# Side-chain changes in a nanobody against an Imm50 family immunity protein

The site on this Imm50 family immunity protein from Pseudonocardiaceae posed a problem of mixed chemistry: aromatic and aliphatic side chains lay among charges of both signs. A binder had to cover nonpolar surface without leaving buried charges unpaired.

Target sequence: MSWLDHLALPGPGRRAVDELYSTPPSLAGADLHEVVVSRDSPSVALRFNLAEFADRPRQEWVAAGMNRVQVRLRFDFVEDLVIRGFGFTNDVSIDMDLVDDEKLAVHVHGPTTDITFRCWREPMLSKISAYIHNPNSI

Starting nanobody: DVQLQASGGGSVQAGGSLRLSCVASQNVSDFYLLGWYRQVPGSQRERVALIISDRIIYAGSVEGRFTISRDNAKNSIYLQMNNLKPEDSAVYYCRADDWDVYWGQGTQVTVSS

Modelled complex:
């Protein structure tokens, strides 16, 4: 149903998101900051800010004035990787679709950014953190 | 805190075999990634063999000669190294990932010609 249902088990990342969000956060309107490609597996890691802040934020995040949640997803056994239009601004939606019992098709798309690959069906959420975004910046 | 204890290194002649072991302080089934890396002095640590979500991948230089496996009952992962070559000489490190990345202390493998 949601992208969280694809996450690898055992999954501290799924539990962390469930503690922060009463319903699964959307991957539409994400702010993509980083793409890391490694030949280990090979892998792709995406680091991005969610469009939605946590509706159940950690108390220390509220105290610090955090207003964005940042996620890092790692995808393994990557094939057919294409990266186009990655730049200073990457306003994207991230789609994940099972293509068979073992493979996930990933499409990161926005006005200028277009990234596609296939991978093992179970990405890992390897980091979730809070972030302060200045509301007057682009 | 997760601890990984690597062992089984040693000195062998080319063509020989060694079996490396890595014992985890908790169930190895709790980790997303299990693997072996190796490092020679002055170089970066490089992948040798990984198990990721029950799938296995090898470095091309060791494929067909090395076999990674795990034994959940013993909380261990292994690297069976056959037909060893001098270029396989390195410190071998085991790795485990969940939310965090954990490394073993390393075990030296020395292959003489």
């Amino acid at each position: 149903m949601s992208w969280l249902d694809h996450l690898a088990l055992p999954g501290p990342g799924r539990r962390a998101v469930d503690e922060l969000y009463s319903t699964p956060p959307s991957l539409a309107g994400a702010d993509l900051h980083e793409v890391v490609v490694s030949r280990d597996s090979p892998s792709v890691a995406l680091r991005f800010n969610l469009a939605e802040f946590a509706d159940r934020p950690r108390q220390e995040w509220v105290a610090a004035g955090m207003n964005r949640v940042q996620v890092r997803l790692r995808f393994d056994f990557v094939e057919d990787l294409v990266i186009r239009g990655f730049g200073f601004t990457n306003d994207v939606s991230i789609d994940m679709d099972l293509v068979d019992d073992e493979k996930l098709a990933v499409h990161v798309h926005g006005p200028t950014t277009d990234i596609t690959f296939r991978c093992w069906r179970e990405p890992m959420l390897s980091k979730i953190s809070a972030y302060i975004h200045n509301p007057n910046s682009i | 805190d997760v601890q990984l204890q690597a062992s089984g290194g040693g000195s062998v002649q080319a063509g020989g075999s060694l079996r490396l072991s890595c014992v985890a302080s908790q169930n190895v089934s709790d980790f997303y990634l299990l693997g072996w890396y190796r490092q020679v002095p002055g170089s970066q640590r490089e992948r040798v063999a990984l198990i990721i979500s029950d799938r296995i991948i090898y470095a091309g230089s060791v494929e067909g000669r090395f076999t990674i496996s795990r034994d959940n009952a013993k909380n261990s992962i292994y690297l069976q190294m056959n037909n060893l070559k001098p270029e396989d000489s390195a410190v071998y490190y085991c790795r485990a990932d969940d939310w965090d990345v954990y490394w073993g202390q390393g075990t030296q493998v020395t292959v003489s010609s």

All structures and binding effects were predicted computationally, and none was measured. Numbering is sequential along each chain and follows no antibody scheme.

Initially, the binder's CDR1 lay near target Asp76 and Met124, CDR2 covered target Phe77 and Trp120, and CDR3 formed a salt bridge with target Arg74. Each variant was built from, and compared with, the running best.

## Variant 1: Phe31Tyr, Ile52Lys, Ile57Lys

The binder received tyrosine in place of Phe31 in CDR1 and lysines in place of Ile52 and Ile57 in CDR2. Phe31 had grazed target Pro10; both isoleucines had touched target Phe77, with Ile52 also against target Asp76.

The combination was predicted to be advantageous and became the running best. In a shifted pose, Tyr31 met target Ala8, Gly11, Pro12 and Met124. Both lysines retained target Phe77, while Lys52 formed a salt bridge with target Asp76 and a hydrogen bond to the target Glu122 backbone. Lysine's nonpolar stem and charged tip plausibly suited this surface, although no change was tested alone.

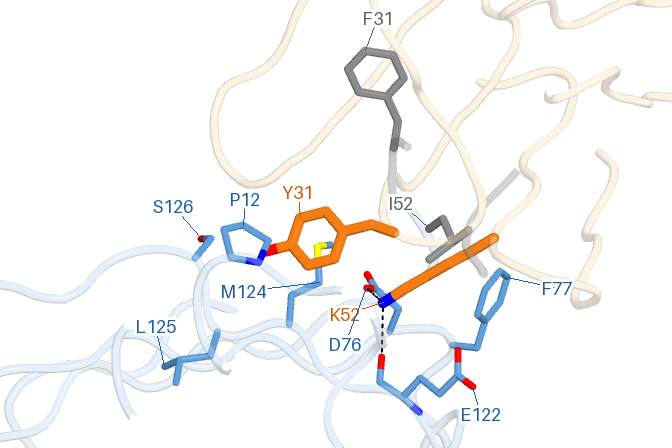
Lys52 and Tyr31 near target Pro12, Asp76 and Phe77, with old side chains gray, new ones orange and target residues blue. In every panel, a dashed line is a polar contact in that particular model; some don't hold up in repeat predictions, and the text doesn't count them.

## Variant 2: Leu33Asp, Asp54Met, Trp99Tyr

This variant had aspartate in place of Leu33 (CDR1), methionine in place of Asp54 (CDR2) and tyrosine in place of Trp99 (CDR3). Leu33 had contacted target Phe77, Asp54 had brushed target Trp120, and Trp99 had covered target Ala45, Arg72 through Arg74, Met124 and Ser126.

The changes were predicted to be damaging. No reliable pose emerged, so contacts could not explain the result.

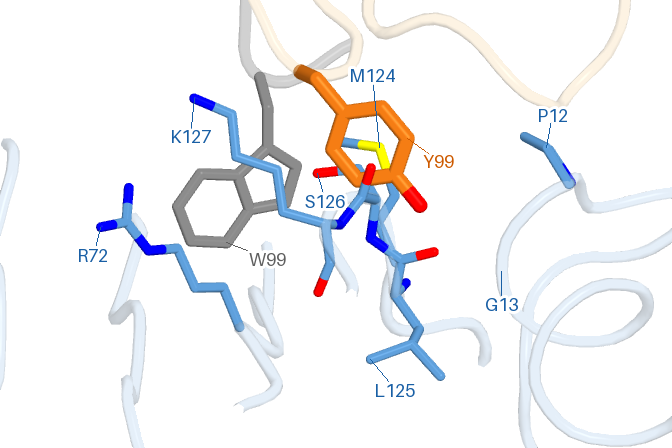
Tyr99, overlaid on the earlier pose, near target Pro12, Arg72 and Met124.

## Variant 3: Leu33Phe, Arg55Ala, Trp99Tyr

Tyrosine in place of the broadly packed Trp99 now accompanied phenylalanine in place of Leu33 and alanine in place of Arg55, which had touched target Phe77 and Trp120, respectively.

This set was predicted to be tolerated but was not retained. Tyr99 kept only target Ser126, whereas Phe33 spread across target Ser41, Asp76 and Phe77. Gains and losses in packing may have balanced.

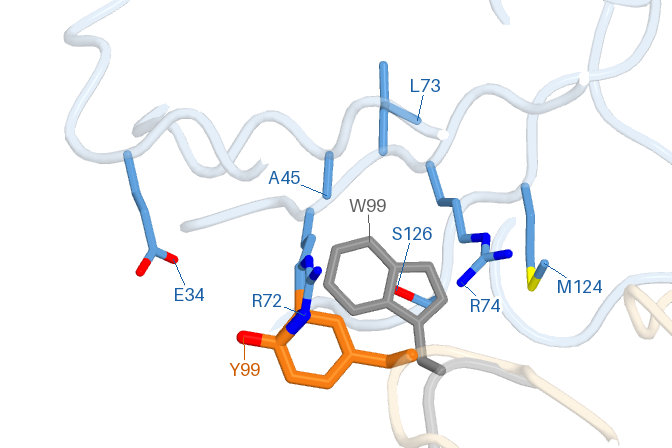
Tyr99 beside target Arg72, Met124 and Ser126.

## Variant 4: Asp54Ser, Trp99Phe

Serine stood in place of Asp54, at the edge of target Trp120, and phenylalanine in place of Trp99, which had spanned the target surface from Arg72 to Met124.

Predicted to be advantageous, the pair was carried forward. Phe99 kept all the tryptophan's partners, Ser54 remained peripheral, and binder Tyr31 gained a hydrogen bond to the target Leu125 backbone. Either a better-fitting ring or the removal of a negative charge could have helped.

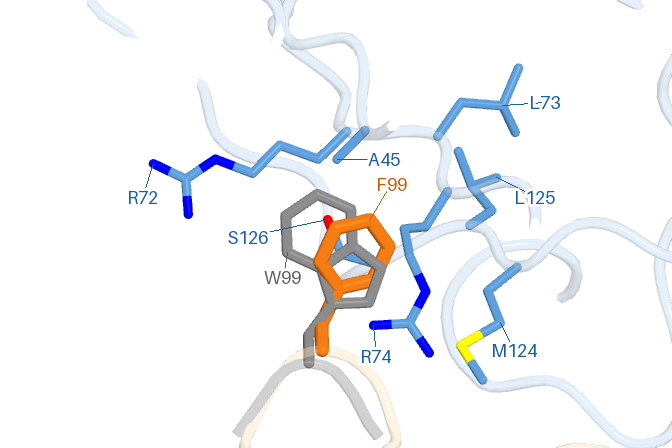
Phe99 against target Arg72, Leu73, Arg74 and Met124.

## Variant 5: Arg55Lys, Ile56Ala, Arg95Lys

Lysines were put in place of Arg55 and Arg95, and alanine in place of Ile56. Arg55 had rested on target Phe77 and Trp120, Arg95 had grazed target Asp40, and Ile56 had lacked a consistent partner.

The result was predicted to be advantageous, giving a new running best. Lys55 preserved the aromatic contacts and added a salt bridge to target Glu102. That bridge offered a plausible explanation, though the other changes, which gained no contacts, may have acted indirectly.

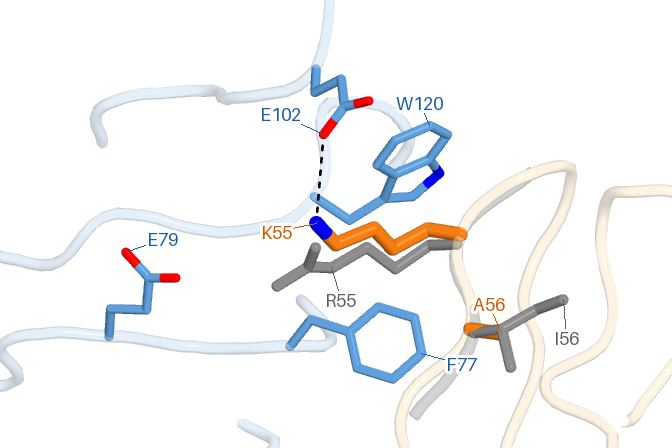
Lys55 and Ala56 with target Phe77, Glu102 and Trp120.

## Variant 6: Leu33Ile, Lys55Arg, Asp100Glu

The changes were isoleucine in place of Leu33, arginine in place of Lys55 and glutamate in place of Asp100. Leu33 had touched target Ser41, Lys55 had paired with target Glu102, and Asp100 had made no lasting contact.

They were predicted to be tolerated, leaving the running best unchanged. Arg55 exchanged the salt bridge for a backbone hydrogen bond, and Ile33 reached target Asp76, Phe77 and Met124, perhaps offsetting contacts lost by binder Tyr31 and Arg47.

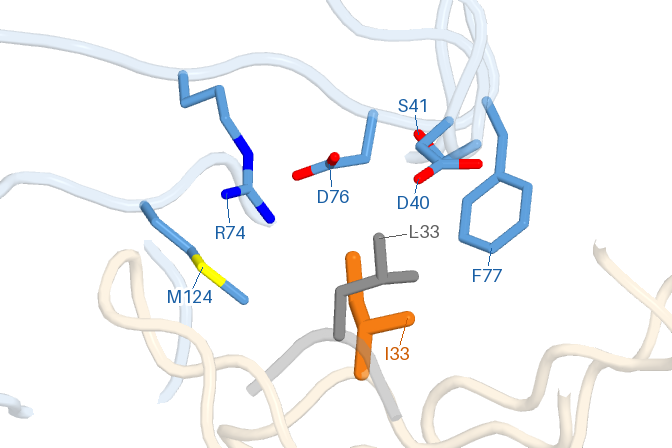
Ile33 near target Asp76, Phe77 and Met124.

## Variant 7: Tyr31Gln, Leu50Glu, Ser54Ala

The binder carried glutamine in place of Tyr31, glutamate in place of Leu50 and alanine in place of the peripheral Ser54. Tyr31 had engaged target Gly11, Pro12, Met124 and Leu125; Leu50 had covered target Ser41 and Phe77.

The predicted effect was severely damaging. Gln31 retained only target Met124, and Glu50 approached target Asp40. Lost packing and repulsion between the acids probably both contributed.

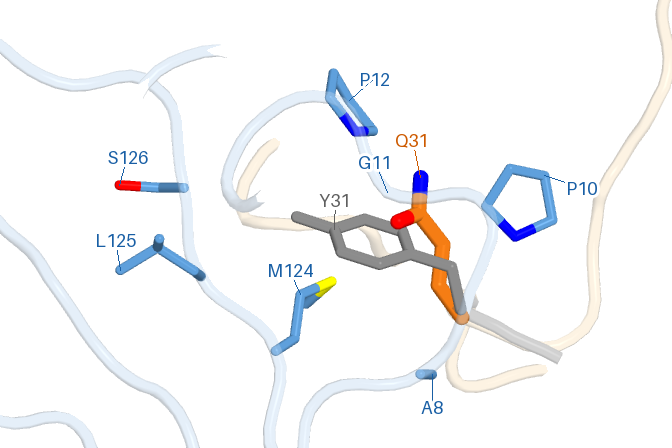
Gln31 with target Gly11, Pro12 and Met124.

## Variant 8: Tyr31Phe, Phe99His

Phenylalanine in place of Tyr31 removed the hydroxyl from a residue hydrogen-bonded to target Leu125. Histidine in place of Phe99 altered the ring lying across target Arg72 through Arg74, Met124 and Ser126.

Together they were predicted to be strongly damaging. Phe31 scarcely reached target Met124, and His99 held only target Arg72. Its new hydrogen bond there apparently could not repay the packing lost at both positions.

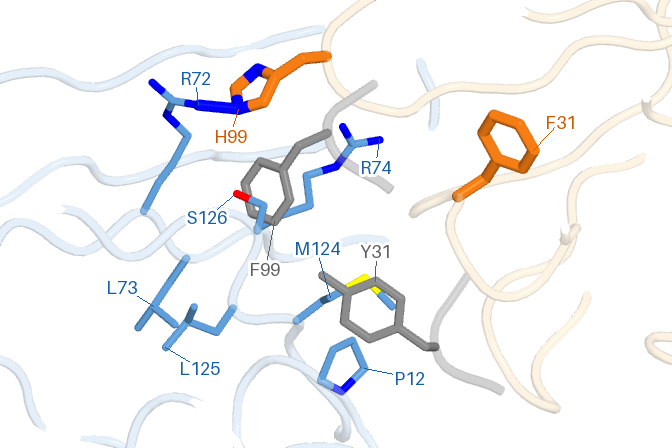
His99 and Phe31 near target Pro12, Arg72 and Met124.

## Variant 9: Leu33Ile, Ser53Arg

Isoleucine in place of Leu33, a neighbor of target Ser41, came with arginine in place of Ser53, which had touched target Trp120 and hydrogen-bonded to target Glu122.

This pair was predicted to be highly damaging. Arg53 formed a salt bridge with target Glu122 but approached target Arg121, while binder Lys52 lost its salt bridge and hydrogen bond. Because Ile33 had been tolerated in variant 6, arginine seemed the likelier cause.

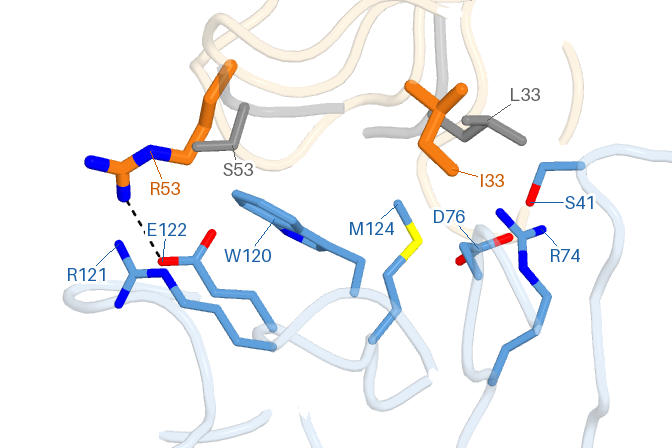
Ile33 and Arg53 with target Asp76, Arg121 and Glu122.

## Variant 10: Tyr31Arg, Leu33Ile, Asp97Asn

This variant combined arginine in place of Tyr31, isoleucine in place of Leu33 and asparagine in place of Asp97. The old residues had contacted the target's Pro12 region, Ser41 and Arg74, respectively.

A severely damaging effect was predicted, with no dependable pose. Losing both the tyrosine ring and the Asp97 salt bridge was a possible cause, but contacts could not confirm it.

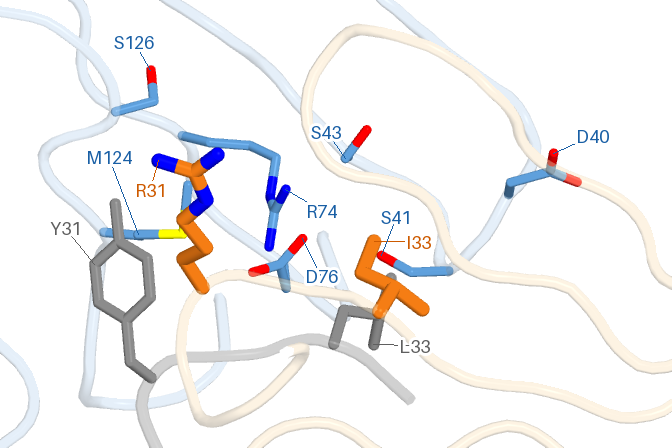
Arg31 and Ile33 with target Asp40, Arg74 and Asp76.

## Variant 11: Tyr31Phe, Ser54Lys, Lys95Arg

Phenylalanine in place of Tyr31, the partner of target Pro12 and Leu125, accompanied lysine in place of Ser54 and arginine in place of Lys95. The latter positions had only brushed target Trp120 and Asp40, respectively.

The set was predicted to be strongly damaging. Neither Phe31 nor Lys54 held a contact, and Arg95 paired with target Asp40 but neared target Arg74. The repeated disengagement of Phe31 suggested that tyrosine's hydroxyl helped seat the ring.

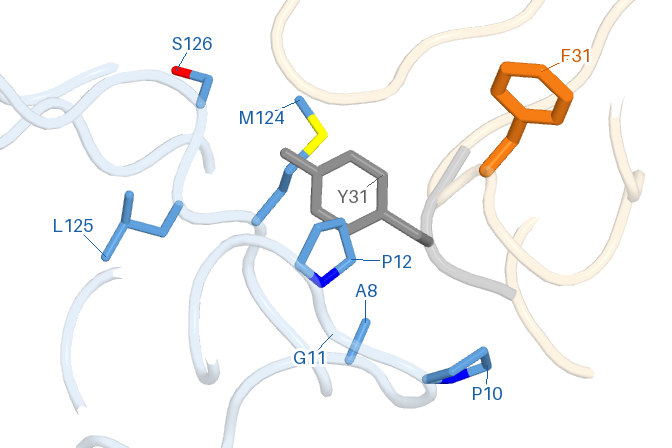
Phe31 with target Pro12, Met124 and Leu125.

## Variant 12: Tyr31Ile, Ser54Trp

Isoleucine was introduced in place of Tyr31, which had bridged target Pro12 and Met124, and tryptophan in place of Ser54, beside target Trp120.

The prediction was a heavily damaging outcome. The pose moved, neither new residue engaged the target, and binder Lys52 lost its salt bridge. The shorter, branched isoleucine may have lacked tyrosine's reach, although tryptophan's bulk could also have mattered.

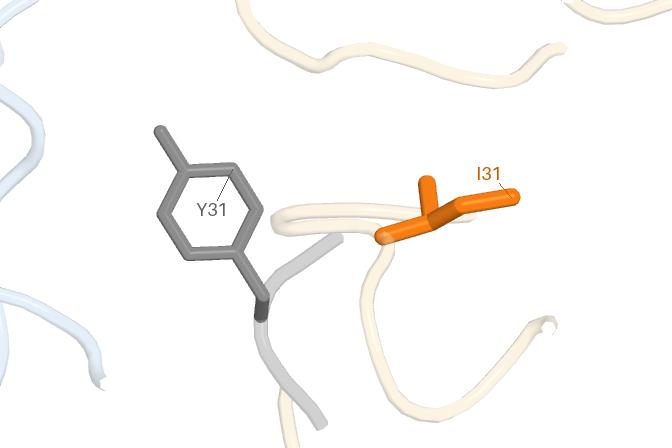
Ile31, with the previous binder overlaid on the new pose and no target residue near enough to draw.

## Variant 13: Ser29Thr, Tyr31Asp, Lys55Arg

The binder received threonine in place of Ser29, aspartate in place of Tyr31 and arginine in place of Lys55. Ser29 had grazed target Pro10, Tyr31 had covered target Gly11 and Pro12, and Lys55 had paired with target Glu102.

These changes were predicted to be tolerated and were not kept. Thr29 took over target Gly11 and Pro12, while Asp31 touched target Ala8 and Met124. Shared coverage may have compensated for the missing ring.

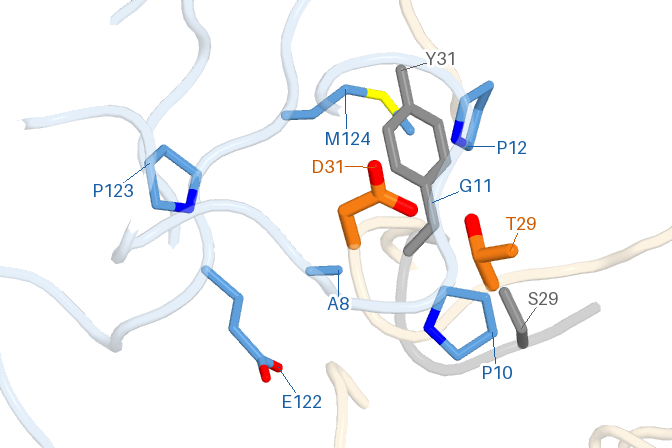
Asp31 and Thr29 near target Ala8, Gly11, Pro12 and Met124.

## Variant 14: Asp30Tyr, Tyr31Ile, Leu50Phe

Tyrosine stood in place of Asp30, isoleucine in place of Tyr31 and phenylalanine in place of Leu50. The original residues had lain by target Glu122, Pro12 and Phe77, respectively.

The combination was predicted to be severely damaging. Tyr30 only skimmed target Pro10, and Ile31 kept just target Met124. Phe50 added target Asp40, seemingly too little to offset the losses in CDR1.

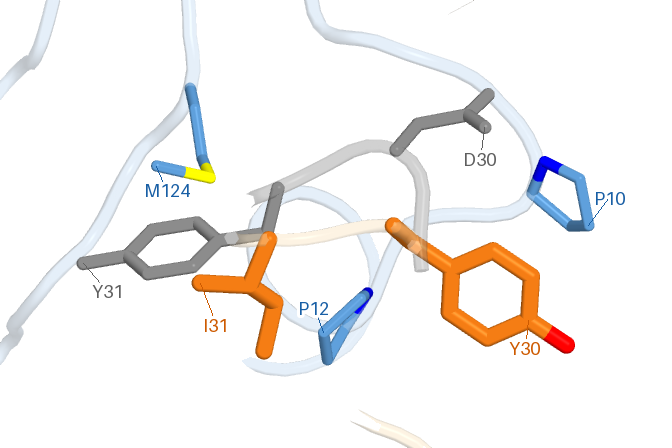
Ile31 and Tyr30 near target Pro10, Pro12 and Met124, with the previous binder overlaid on the new pose.

## Variant 15: Ser29Gly, Tyr31Thr, Asp97Leu

The changes were glycine in place of Ser29, threonine in place of Tyr31 and leucine in place of Asp97. The first two positions had bordered target Pro10 through Pro12; Asp97 had paired with target Arg74.

Their predicted effect was damaging. Thr31 touched target Ala8 and Met124, but Gly29 did not take over target Pro12. Leu97 lay against target Arg74 with a backbone hydrogen bond, perhaps an incomplete substitute for the salt bridge.

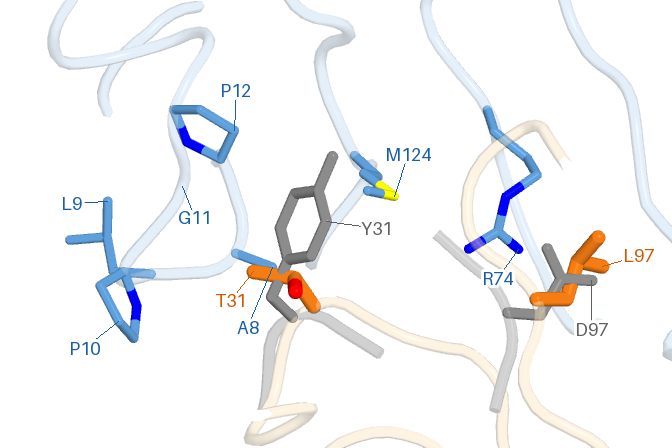
Thr31 and Leu97 with target Ala8, Arg74 and Met124.

## Variant 16: Asp30Asn, Phe99Gln

Asparagine in place of Asp30 neutralized a charge near target Glu122. Glutamine in place of Phe99 removed the ring covering target Arg72 through Arg74, Met124 and Ser126.

The pair was predicted to be damaging. Gln99 retained only target Ser126, with a hydrogen bond. Lost nonpolar coverage probably outweighed any relief of repulsion.

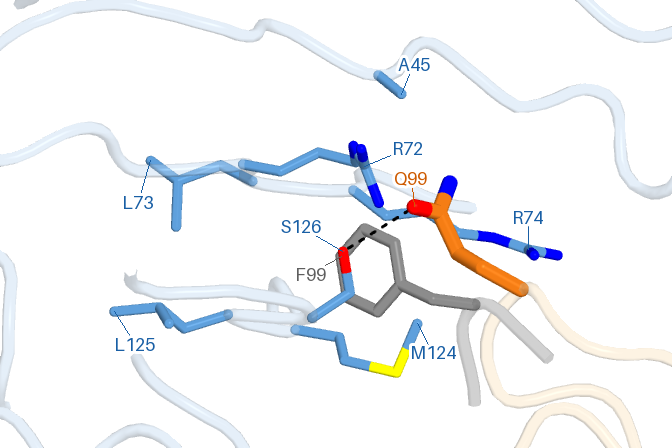
Gln99 beside target Arg72, Met124 and Ser126.

## Variant 17: Lys52Arg, Lys55Ile, Phe99Trp

This variant had arginine in place of Lys52, isoleucine in place of Lys55 and tryptophan in place of Phe99. The lysines had paired with target Asp76 and Glu102, and Phe99 had covered the target's Arg72 strand.

It was predicted to be damaging. Arg52 and Trp99 largely preserved their predecessors' contacts, whereas Ile55 kept the aromatic packing but lost target Glu102. That missing salt bridge was one plausible cause; binder Tyr31 also lost target Pro12, and binder Ser53 its hydrogen bond.

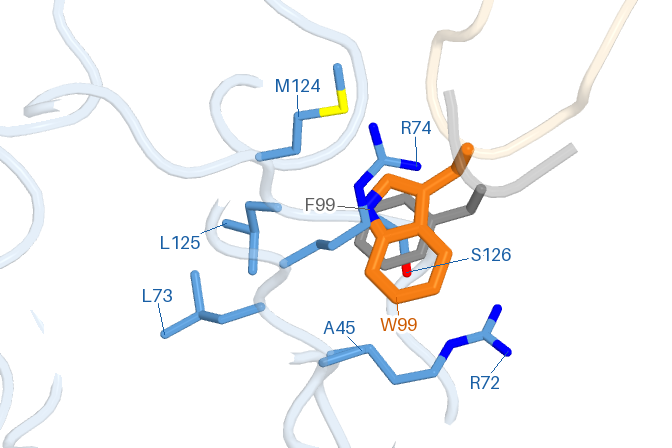
Trp99 against target Ala45, Arg72, Arg74 and Met124.

## The final design and what the target favored

Variant 5 was the overall best, carrying Tyr31, Lys52, Ser54, Lys55, Ala56, Lys57, Lys95 and Phe99. Its predicted binding was far better than that of the starting nanobody, with moderate confidence in the modelled interface.

Final sequence: DVQLQASGGGSVQAGGSLRLSCVASQNVSDYYLLGWYRQVPGSQRERVALIKSSKAKYAGSVEGRFTISRDNAKNSIYLQMNNLKPEDSAVYYCKADDFDVYWGQGTQVTVSS

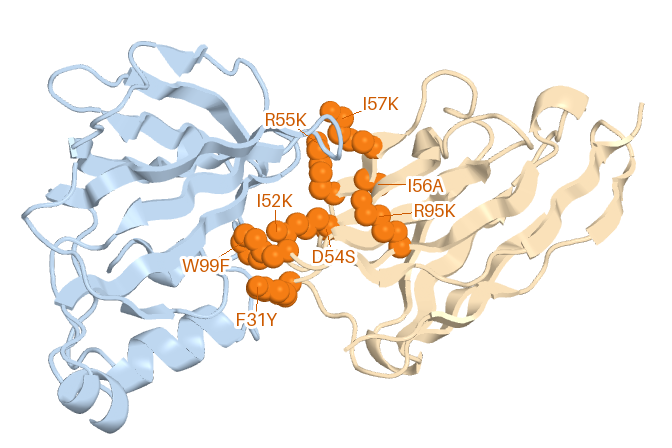
The final complex, with the target pale blue, the binder pale orange and changed side chains as orange spheres.

The predictions favored two aromatic anchors on the binder: tyrosine at 31, covering target Gly11, Pro12 and Met124 and hydrogen-bonding to the Leu125 backbone, and phenylalanine at 99, across target Arg72 through Arg74. In CDR2 they favored lysines at 52 and 55, which lay on target Phe77 and Trp120 while reaching target Asp76 and Glu102, with a small polar residue at 53. Binder Asp97 complemented target Arg74.

The predictions generally disfavored replacing binder Tyr31, which was tolerated only when Thr29 covered part of its surface. Polar replacements at binder position 99, acids at 33 or 50, and arginine at 53 also appeared in disfavored variants. Because changes always came in groups, these preferences remained inferences.